The target is the UPF0145 protein BC_1012 from Bacillus cereus.

Target sequence: MIVTTTSGIQGKEIIEYIDIVNGEAIMGANIVRDLFASVRDVVGGRAGSYESKLKEARDIAMDEMKELAKQKGANAIVGVDVDYEVVRDGMLMVAVSGTAVRI

Starting binder sequence: MSEDEIDNDLENLEEAVDYFEKEVANMQKSRHVKIEDAKLLMRMIHVAQRNLAYVSRGAGDNPKFLGRVEYLDSALQDLEDQVDDILKALQ

In silico complex, binder last:
């Protein structure tokens, strides 16, 4: 399935605009703490580990959105947006959205 | 999903449950719980439940992860019930 931040796909016509689709993932407070502490000069830190956890959370949210699009009969998603929100007391939520289409 | 990806996802959810447990305990002791905060906590619990369902499908029947998945599922259900009780008391 093609997933893009652009409103269209070059060389493909959008045959049908099906629906808005979303996905969400939550990140634990320790990951948020590590993210804010992660600078290039962090001595002895495991700076790369928070990046891996952030990617996994984003992938979960993306896969939830893709699954919803497939269930609705879409074969592509356009206008994708990824948003990160610090929720109260240091939780982070990753939210993705897009428009499910047929091409 | 690799075993490393599943482990990272479960660790993330374990940390989230720890946070939820602390927040629920604080709300149960507080005289000034805002309904908006309880609704937000419930939303986060529901997101975590969906994330666990996704991770659980990736883990399959792998015995390395089954105990952690079962723990998280039970803990999230208990937390959902507790926050539901809090929400009912605020209405």
């Amino acid at each position: 399935m093609i997933v893009t931040t652009t409103s269209g796909i070059q060389g493909k016509e959008i045959i049908e605009y099906i629906d808005i689709v979303n996905g969400e993932a939550i990140m634990g407070a320790n990951i948020v703490r590590d993210l804010f502490a992660s600078v290039r000069d962090v001595v002895g830190g495991r700076a790369g580990s928070y990046e891996s956890k952030l990617k996994e959370a984003r992938d979960i949210a993306m896969d939830e959105m893709k699954e919803l699009a497939k269930q609705k009969g879409a074969n592509a998603i356009v206008g994708v947006d990824v948003d990160y929100e610090v929720v109260r007391d240091g939780m982070l939520m990753v939210a993705v959205s897009g428009t499910a289409v047929r091409i | 999903m690799s075993e490393d990806e599943i482990d990272n996802d479960l660790e993330n959810l374990e940390e989230a449950v720890d946070y939820f447990e602390k927040e629920v305990a604080n709300m149960q002791k507080s005289r000034h719980v805002k309904i908006e905060d309880a609704k937000l906590l419930m939303r986060m619990i529901h997101v975590a439940q969906r994330n666990l369902a996704y991770v659980s499908r990736g883990a399959g029947d792998n015995p390395k992860f089954l105990g952690r998945v079962e723990y998280l599922d039970s803990a999230l259900q208990d937390l959902e019930d507790q926050v539901d009780d809090i929400l009912k008391a605020l209405q």

All structures here are computed, and so are the effects on binding, which no experiment has tested.

## Positions 12 and 47

How does the binder mutant Asn12→Ser/Val47→Arg compare with the starting design, our first baseline? It is predicted to do far worse. Asn12 hydrogen-bonds to the target backbone at Ile26 and Gly28, while Val47 rests on the target's Glu24 and Ala25. The mutant cannot be placed reliably. Serine may be too short or arginine too bulky, but we cannot separate their effects.

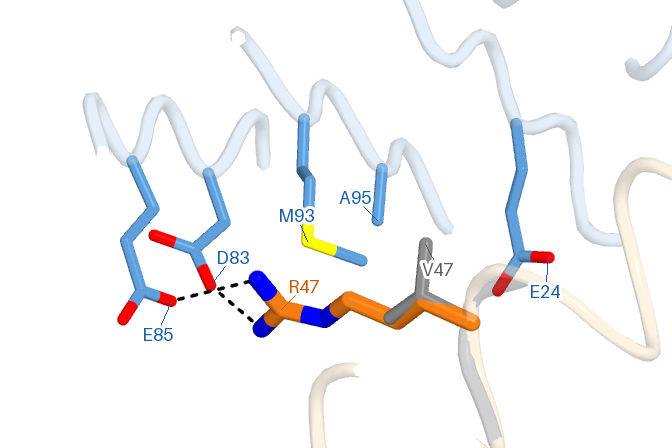
Val47→Arg near target Glu24, Glu85 and Met93, with the old binder overlaid on the new pose, the old side chain gray, the new orange and target residues blue. These views use one predicted model apiece and draw its polar contacts as dashes; the text counts only contacts that most of the models share.

## Position 16

Does Ala16→Val weaken or strengthen the binder's grip? It strengthens the predicted grip and enters the baseline. Alanine, on the binder's first helix, only grazes target Ile26 and Met91, whereas valine settles against Ile26. The larger hydrophobic side chain probably fills spare room beside that strand.

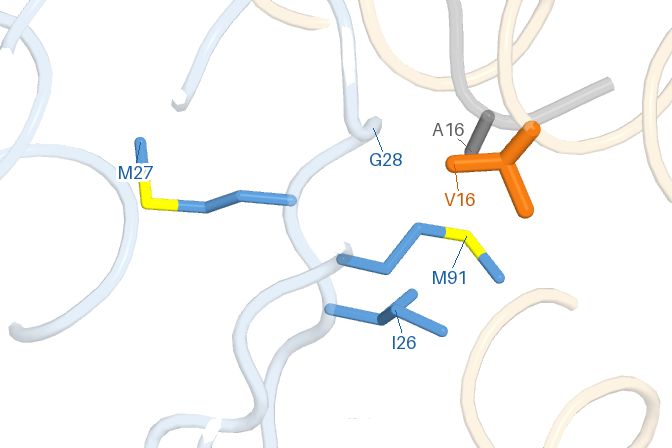
Ala16→Val with target Ile26, Met27, Gly28 and Met91.

## Position 55

Is Val55→Tyr favorable or unfavorable for binding? Unfavorable, the model says. On the second helix, tyrosine leans on target Ile60, which valine hardly reaches. But binder Val16 loses target Ile26, and binder Leu40 loses target Arg88, so accommodating the ring may disturb packing elsewhere.

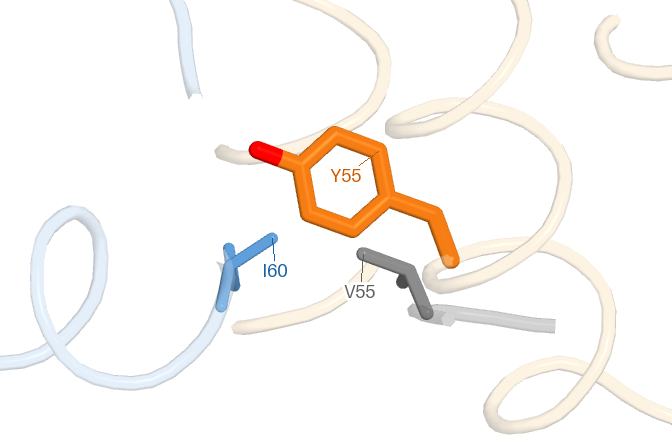
Val55→Tyr beside target Ile60.

## Position 47

Is Val47→Asn harmful or helpful? Very harmful, by prediction. Valine covers target Glu24, Ala25, Ile26 and Met93, and with asparagine no trustworthy complex emerges. Since the two are similar in size, the likely problem is a polar amide in a largely nonpolar spot.

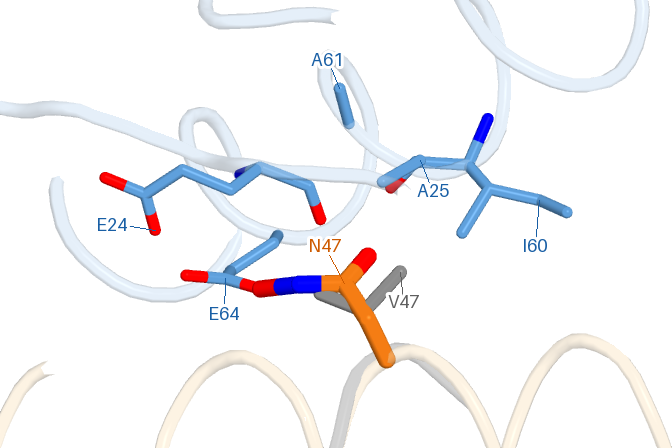
Val47→Asn near target Glu24, Ala25 and Ile60, with the old binder overlaid on the new pose.

## Positions 9 and 15

Does the Asp9→Thr/Glu15→Asp mutant lose affinity? No, it gains predicted affinity and becomes the baseline. Thr9 removes a negative charge near target Glu56. Where Glu15 simply rests on target Asn30, the shorter Asp15 also hydrogen-bonds to its side chain and to the backbone of Ala29 and Asn30. Reduced repulsion, new bonds or both could explain the gain.

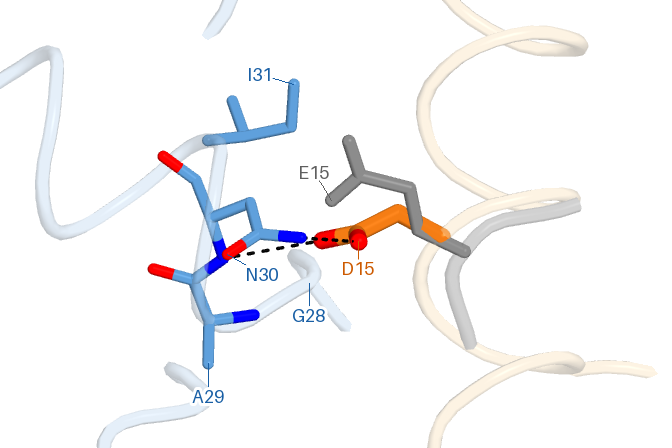
Glu15→Asp with target Gly28, Ala29, Asn30 and Ile31.

## Positions 8 and 37

How does Asn8→Gln/Asp37→Trp fare against the baseline? It is expected to underperform. The longer Gln8 trades a hydrogen bond to target Glu56 for one to Ser52. Trp37 still touches target Arg88 but cannot form aspartate's salt bridge. Either mutation could carry the cost.

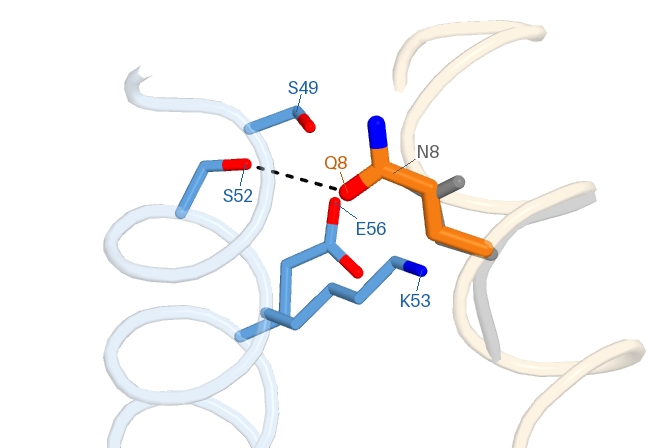
Asn8→Gln with target Ser49, Ser52, Lys53 and Glu56.

## Positions 5, 11 and 48

Would Glu5→Asp/Glu11→Asp/Ala48→Ser loosen or tighten the hold? It loosens the modeled hold. Asp5 keeps a negative charge near target Glu56, and Ser48, like alanine, only brushes target Ile26. Asp11 loses the salt bridge to target Lys53, perhaps for lack of reach, and binder Asn8 loses its hydrogen bond to Glu56. These losses are plausible causes, though no mutation is isolated.

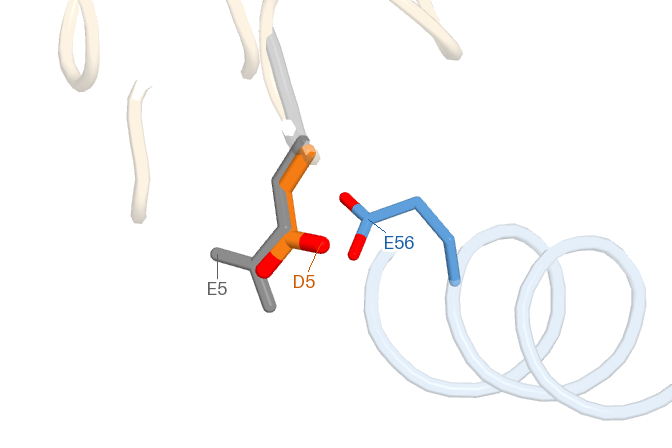
Glu5→Asp beside target Glu56.

## Positions 19 and 51

Does Tyr19→Leu/Asn51→Met favor or disfavor binding? The prediction is strongly unfavorable. Tyr19 lies against target Arg88, Asp89 and Met91, and Asn51 hydrogen-bonds to the target backbone at Glu24 and Ile26. Methionine cannot reproduce those amide bonds, which may matter, but the mutant's placement is too uncertain to tell.

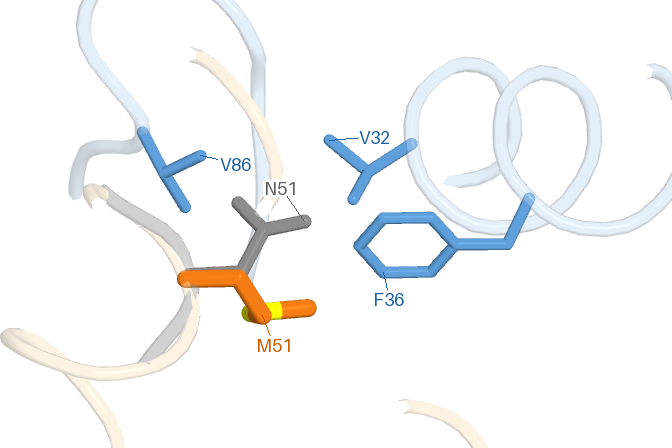
Asn51→Met near target Val32, Phe36 and Val86, with the old binder overlaid on the new pose.

## Position 37

Does Asp37→Gln hurt or help? It hurts predicted binding badly. Aspartate forms a salt bridge with Arg88 on a target strand, while neutral glutamine scarcely meets that residue. With no accompanying mutation, this suggests that the charge pair matters in this baseline.

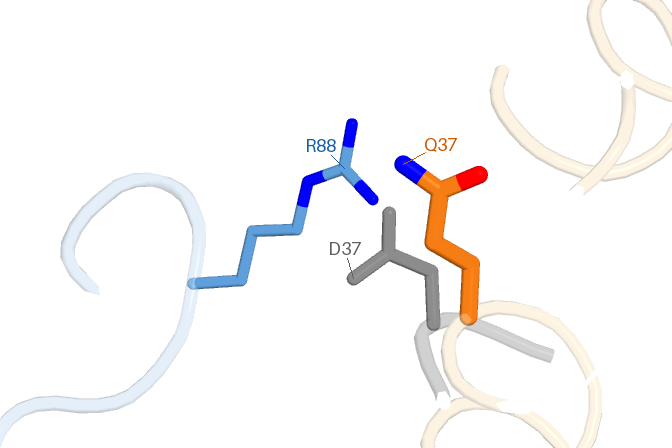
Asp37→Gln beside target Arg88.

## Positions 19, 27 and 51

Does Tyr19→Lys/Met27→Glu/Asn51→Trp cost affinity? Yes, the computed loss is large, and no dependable binding arrangement appears. Binder Met27 has no stable target contact to lose. Lys19 removes an aromatic ring, while Trp51 puts a bulky one where an amide bonded to the target backbone. Position 51 is again a suspect, without proof.

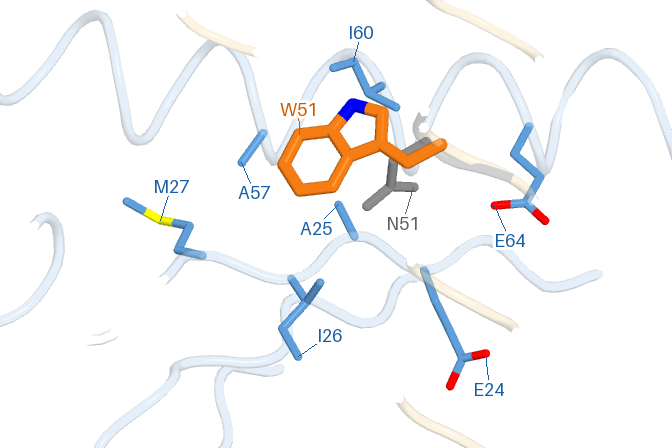
Asn51→Trp with target Glu24, Ala25, Ile26 and Ile60.

## Positions 9, 11 and 19

Where does Thr9→Val/Glu11→Ser/Tyr19→Lys stand relative to the baseline? Far below it, in the prediction. Val9 meets target Ile60 more fully than threonine does, but Ser11 gives up the salt bridge to target Lys53. Lys19 retains target Asp89 and Met91 while losing Arg88, whose charge it shares. Together, the losses seem to outweigh the added packing.

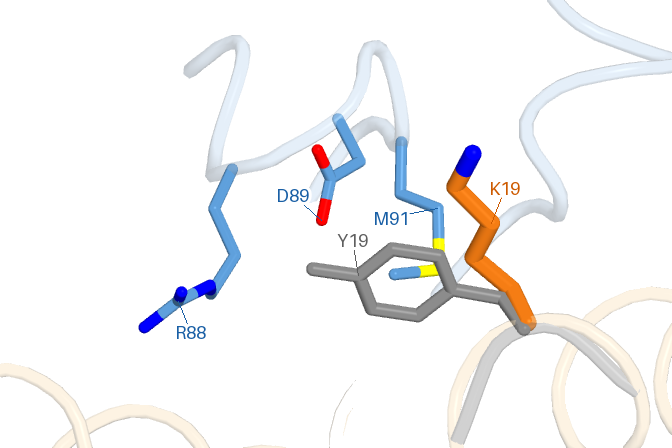
Tyr19→Lys with target Arg88, Asp89 and Met91.

## Position 19

Does Tyr19→His make the grip weaker or stronger? Neither: the predicted grip is essentially unchanged, and tyrosine stays. Histidine leaves target Arg88, Asp89 and Met91 for Ala29, while binder Phe20 gains contact with target Ile26 and Met91. That neighboring ring may compensate, so tyrosine itself looks replaceable.

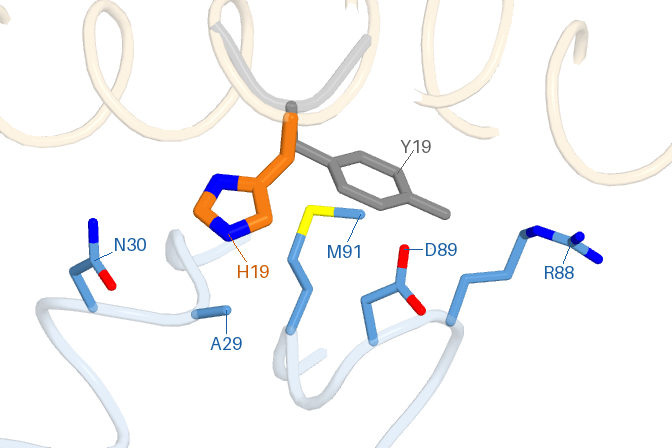
Tyr19→His with target Ala29, Arg88, Asp89 and Met91.

## Positions 44 and 50

Is Met44→Tyr/Arg50→Lys good or bad for binding? It looks neutral in the model, so the baseline stands. Tyr44 keeps target Ile26 and exchanges Met91 for Val87 and Met93. Lys50 preserves the salt bridge to target Glu64 but drops the one to Glu24. Both mutations may be tolerated, or their effects may cancel.

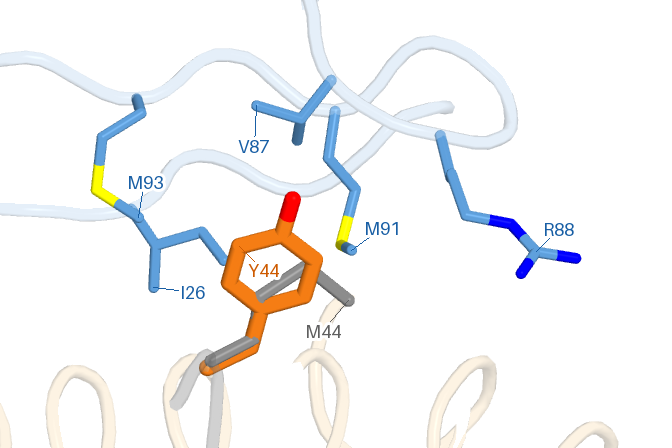
Met44→Tyr with target Ile26, Val87, Met91 and Met93.

## Positions 37 and 43

Is Asp37→Trp/Arg43→Lys a hindrance or a help? A hindrance, as modeled. Lys43 maintains arginine's salt bridge to target Glu24, whereas Trp37 touches target Arg88 without pairing with its charge. The earlier glutamine result points toward position 37, although Lys43 may contribute.

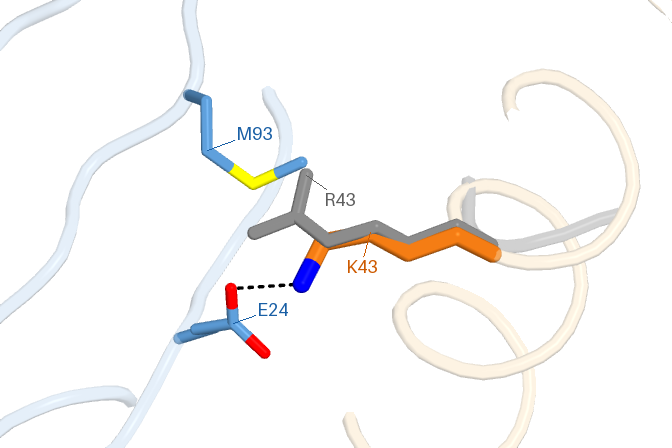
Arg43→Lys with target Glu24 and Met93.

## Position 47 revisited

Does Val47→Met give up affinity? Yes, predicted affinity falls. Methionine touches the same target residues as valine, so those contacts do not explain the result. Binder Asp15 and Arg50 lose packing on target Gly28 and Glu64, respectively, hinting that the longer side chain shifts the fit.

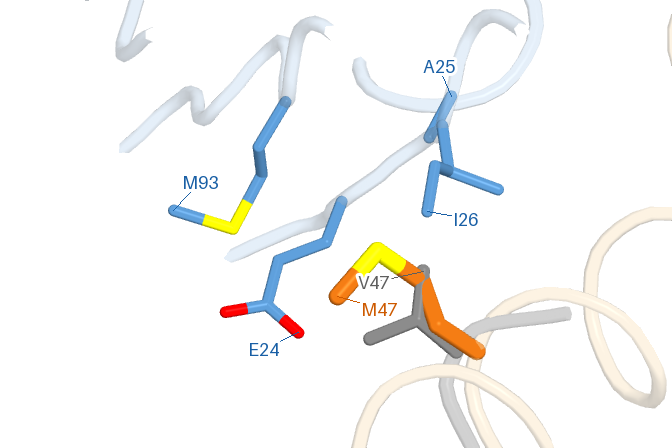
Val47→Met with target Glu24, Ala25, Ile26 and Met93.

## Positions 15, 23 and 40

How does Asp15→Thr/Glu23→Trp/Leu40→Trp measure up? It is predicted to do slightly better, and all three mutations join the baseline. Trp23 lies on target Val87 and Arg88, replacing a glutamate attracted to Arg88 but close to the like-charged Asp89. Trp40 exchanges leucine's Arg88 contact for packing and a backbone hydrogen bond at target Val87.

Meanwhile, Thr15 touches target Asn30 without aspartate's hydrogen bonds, and binder Asp37 loses its salt bridge. These trades may explain why the gain is small.

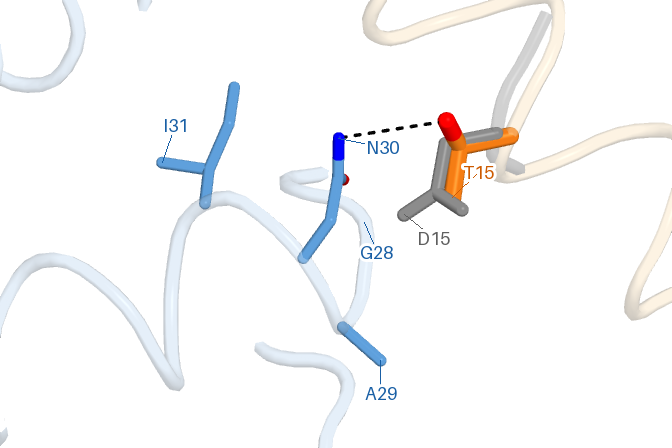
Asp15→Thr with target Gly28, Ala29, Asn30 and Ile31.

## Position 23

Does the reversal Trp23→Glu weaken or strengthen binding? Neither, by prediction, and tryptophan stays. Glutamate gives up packing on target Val87 and Arg88 and sits near Asp89 again, but binder Asp37 regains its salt bridge to Arg88. The arrangements seem comparable, so Trp23 alone is unlikely to explain the preceding gain.

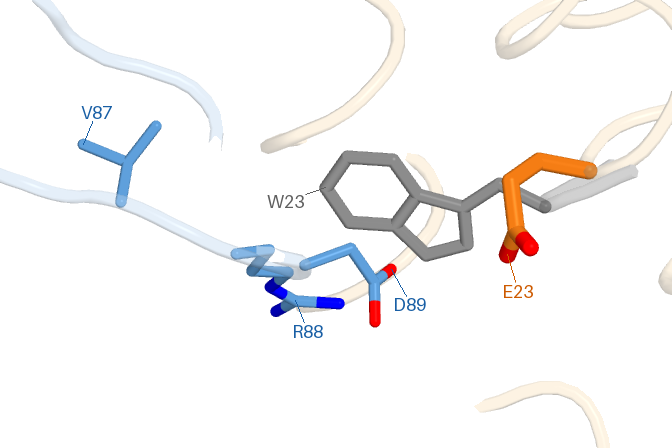
Trp23→Glu with target Val87, Arg88 and Asp89.

## Positions 44 and 48

Should we call Met44→Ile/Ala48→Trp favorable or unfavorable? Strongly unfavorable, according to the model, which finds no convincing complex. Met44 spans target Ile26, Val87 and Met93, while Ala48 just skims Ile26. Tryptophan may overfill that space, or branched isoleucine may fit less well than flexible methionine.

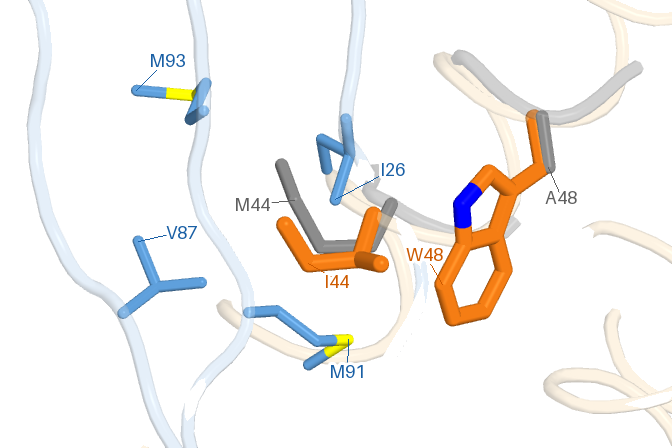
Met44→Ile/Ala48→Trp with target Ile26, Val87, Met91 and Met93.

## Positions 16, 19 and 40

Will Val16→Phe/Tyr19→Gln/Trp40→Tyr harm or help? The predicted harm is large. Phe16 still touches target Ile26, but binder Asn12 loses its hydrogen bond to that residue's backbone, possibly through crowding. Gln19 keeps target Met91 without Arg88, and Tyr40 bonds to target Glu85 instead of Val87. We cannot assign the loss to one mutation.

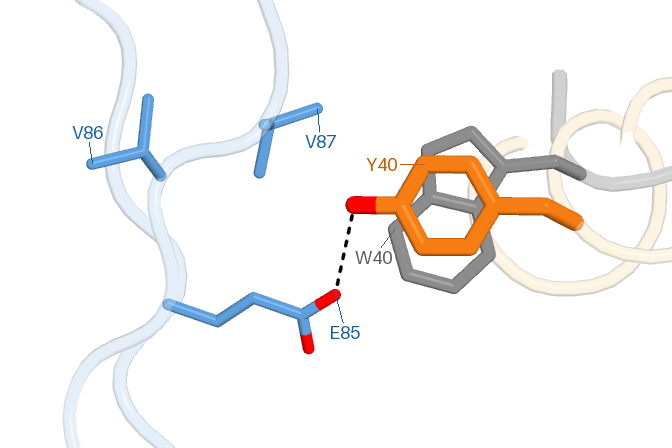
Trp40→Tyr with target Glu85, Val86 and Val87.

## What this target wants

The best design is the Asp15→Thr/Glu23→Trp/Leu40→Trp mutant. Relative to the start it carries Asp9→Thr/Glu15→Thr/Ala16→Val/Glu23→Trp/Leu40→Trp, and it is predicted to bind far better.

Its sequence: MSEDEIDNTLENLETVVDYFEKWVANMQKSRHVKIEDAKWLMRMIHVAQRNLAYVSRGAGDNPKFLGRVEYLDSALQDLEDQVDDILKALQ

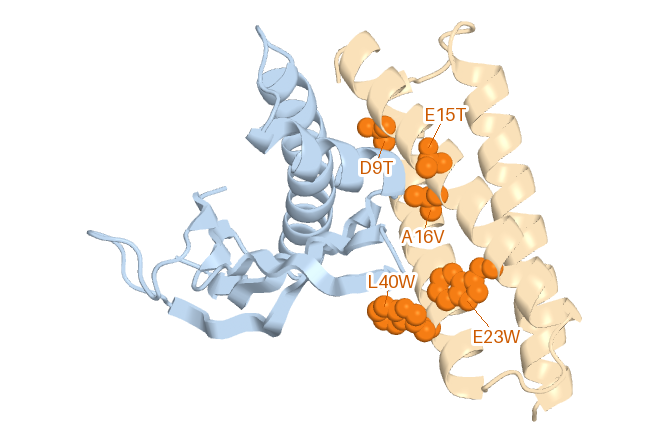
The final complex, with the target pale blue, the binder pale orange and side chains that differ from the start as orange spheres.

The predictions favor hydrophobic packing around target Ile26, Val87, Met91 and Met93. The clearest evidence supports compact valines at binder positions 16 and 47, with Phe20, Met44 and Trp40 extending the patch. On either side, binder Asn12 and Asn51 offer amides to the target backbone. Both look worth keeping, though neither is mutated alone.

Around this core, the favored designs pair binder Glu11 with target Lys53, and binder Arg43 and Arg50 with the acidic patch of target Glu24 and Glu64. They also leave position 9 uncharged near target Glu56. Target Arg88 appears to suit an acidic partner such as binder Asp37, although that salt bridge can lapse with tryptophans at 23 and 40. Binder position 19 accepts tyrosine or histidine, and 23 accepts tryptophan or glutamate.

The predictions discourage polar or longer side chains at binder position 47, tyrosine at 55 and replacing Asp37. Less certainly, because the mutations come in combinations, they also argue against shortening Glu11 or placing large rings at 16, 48 and 51.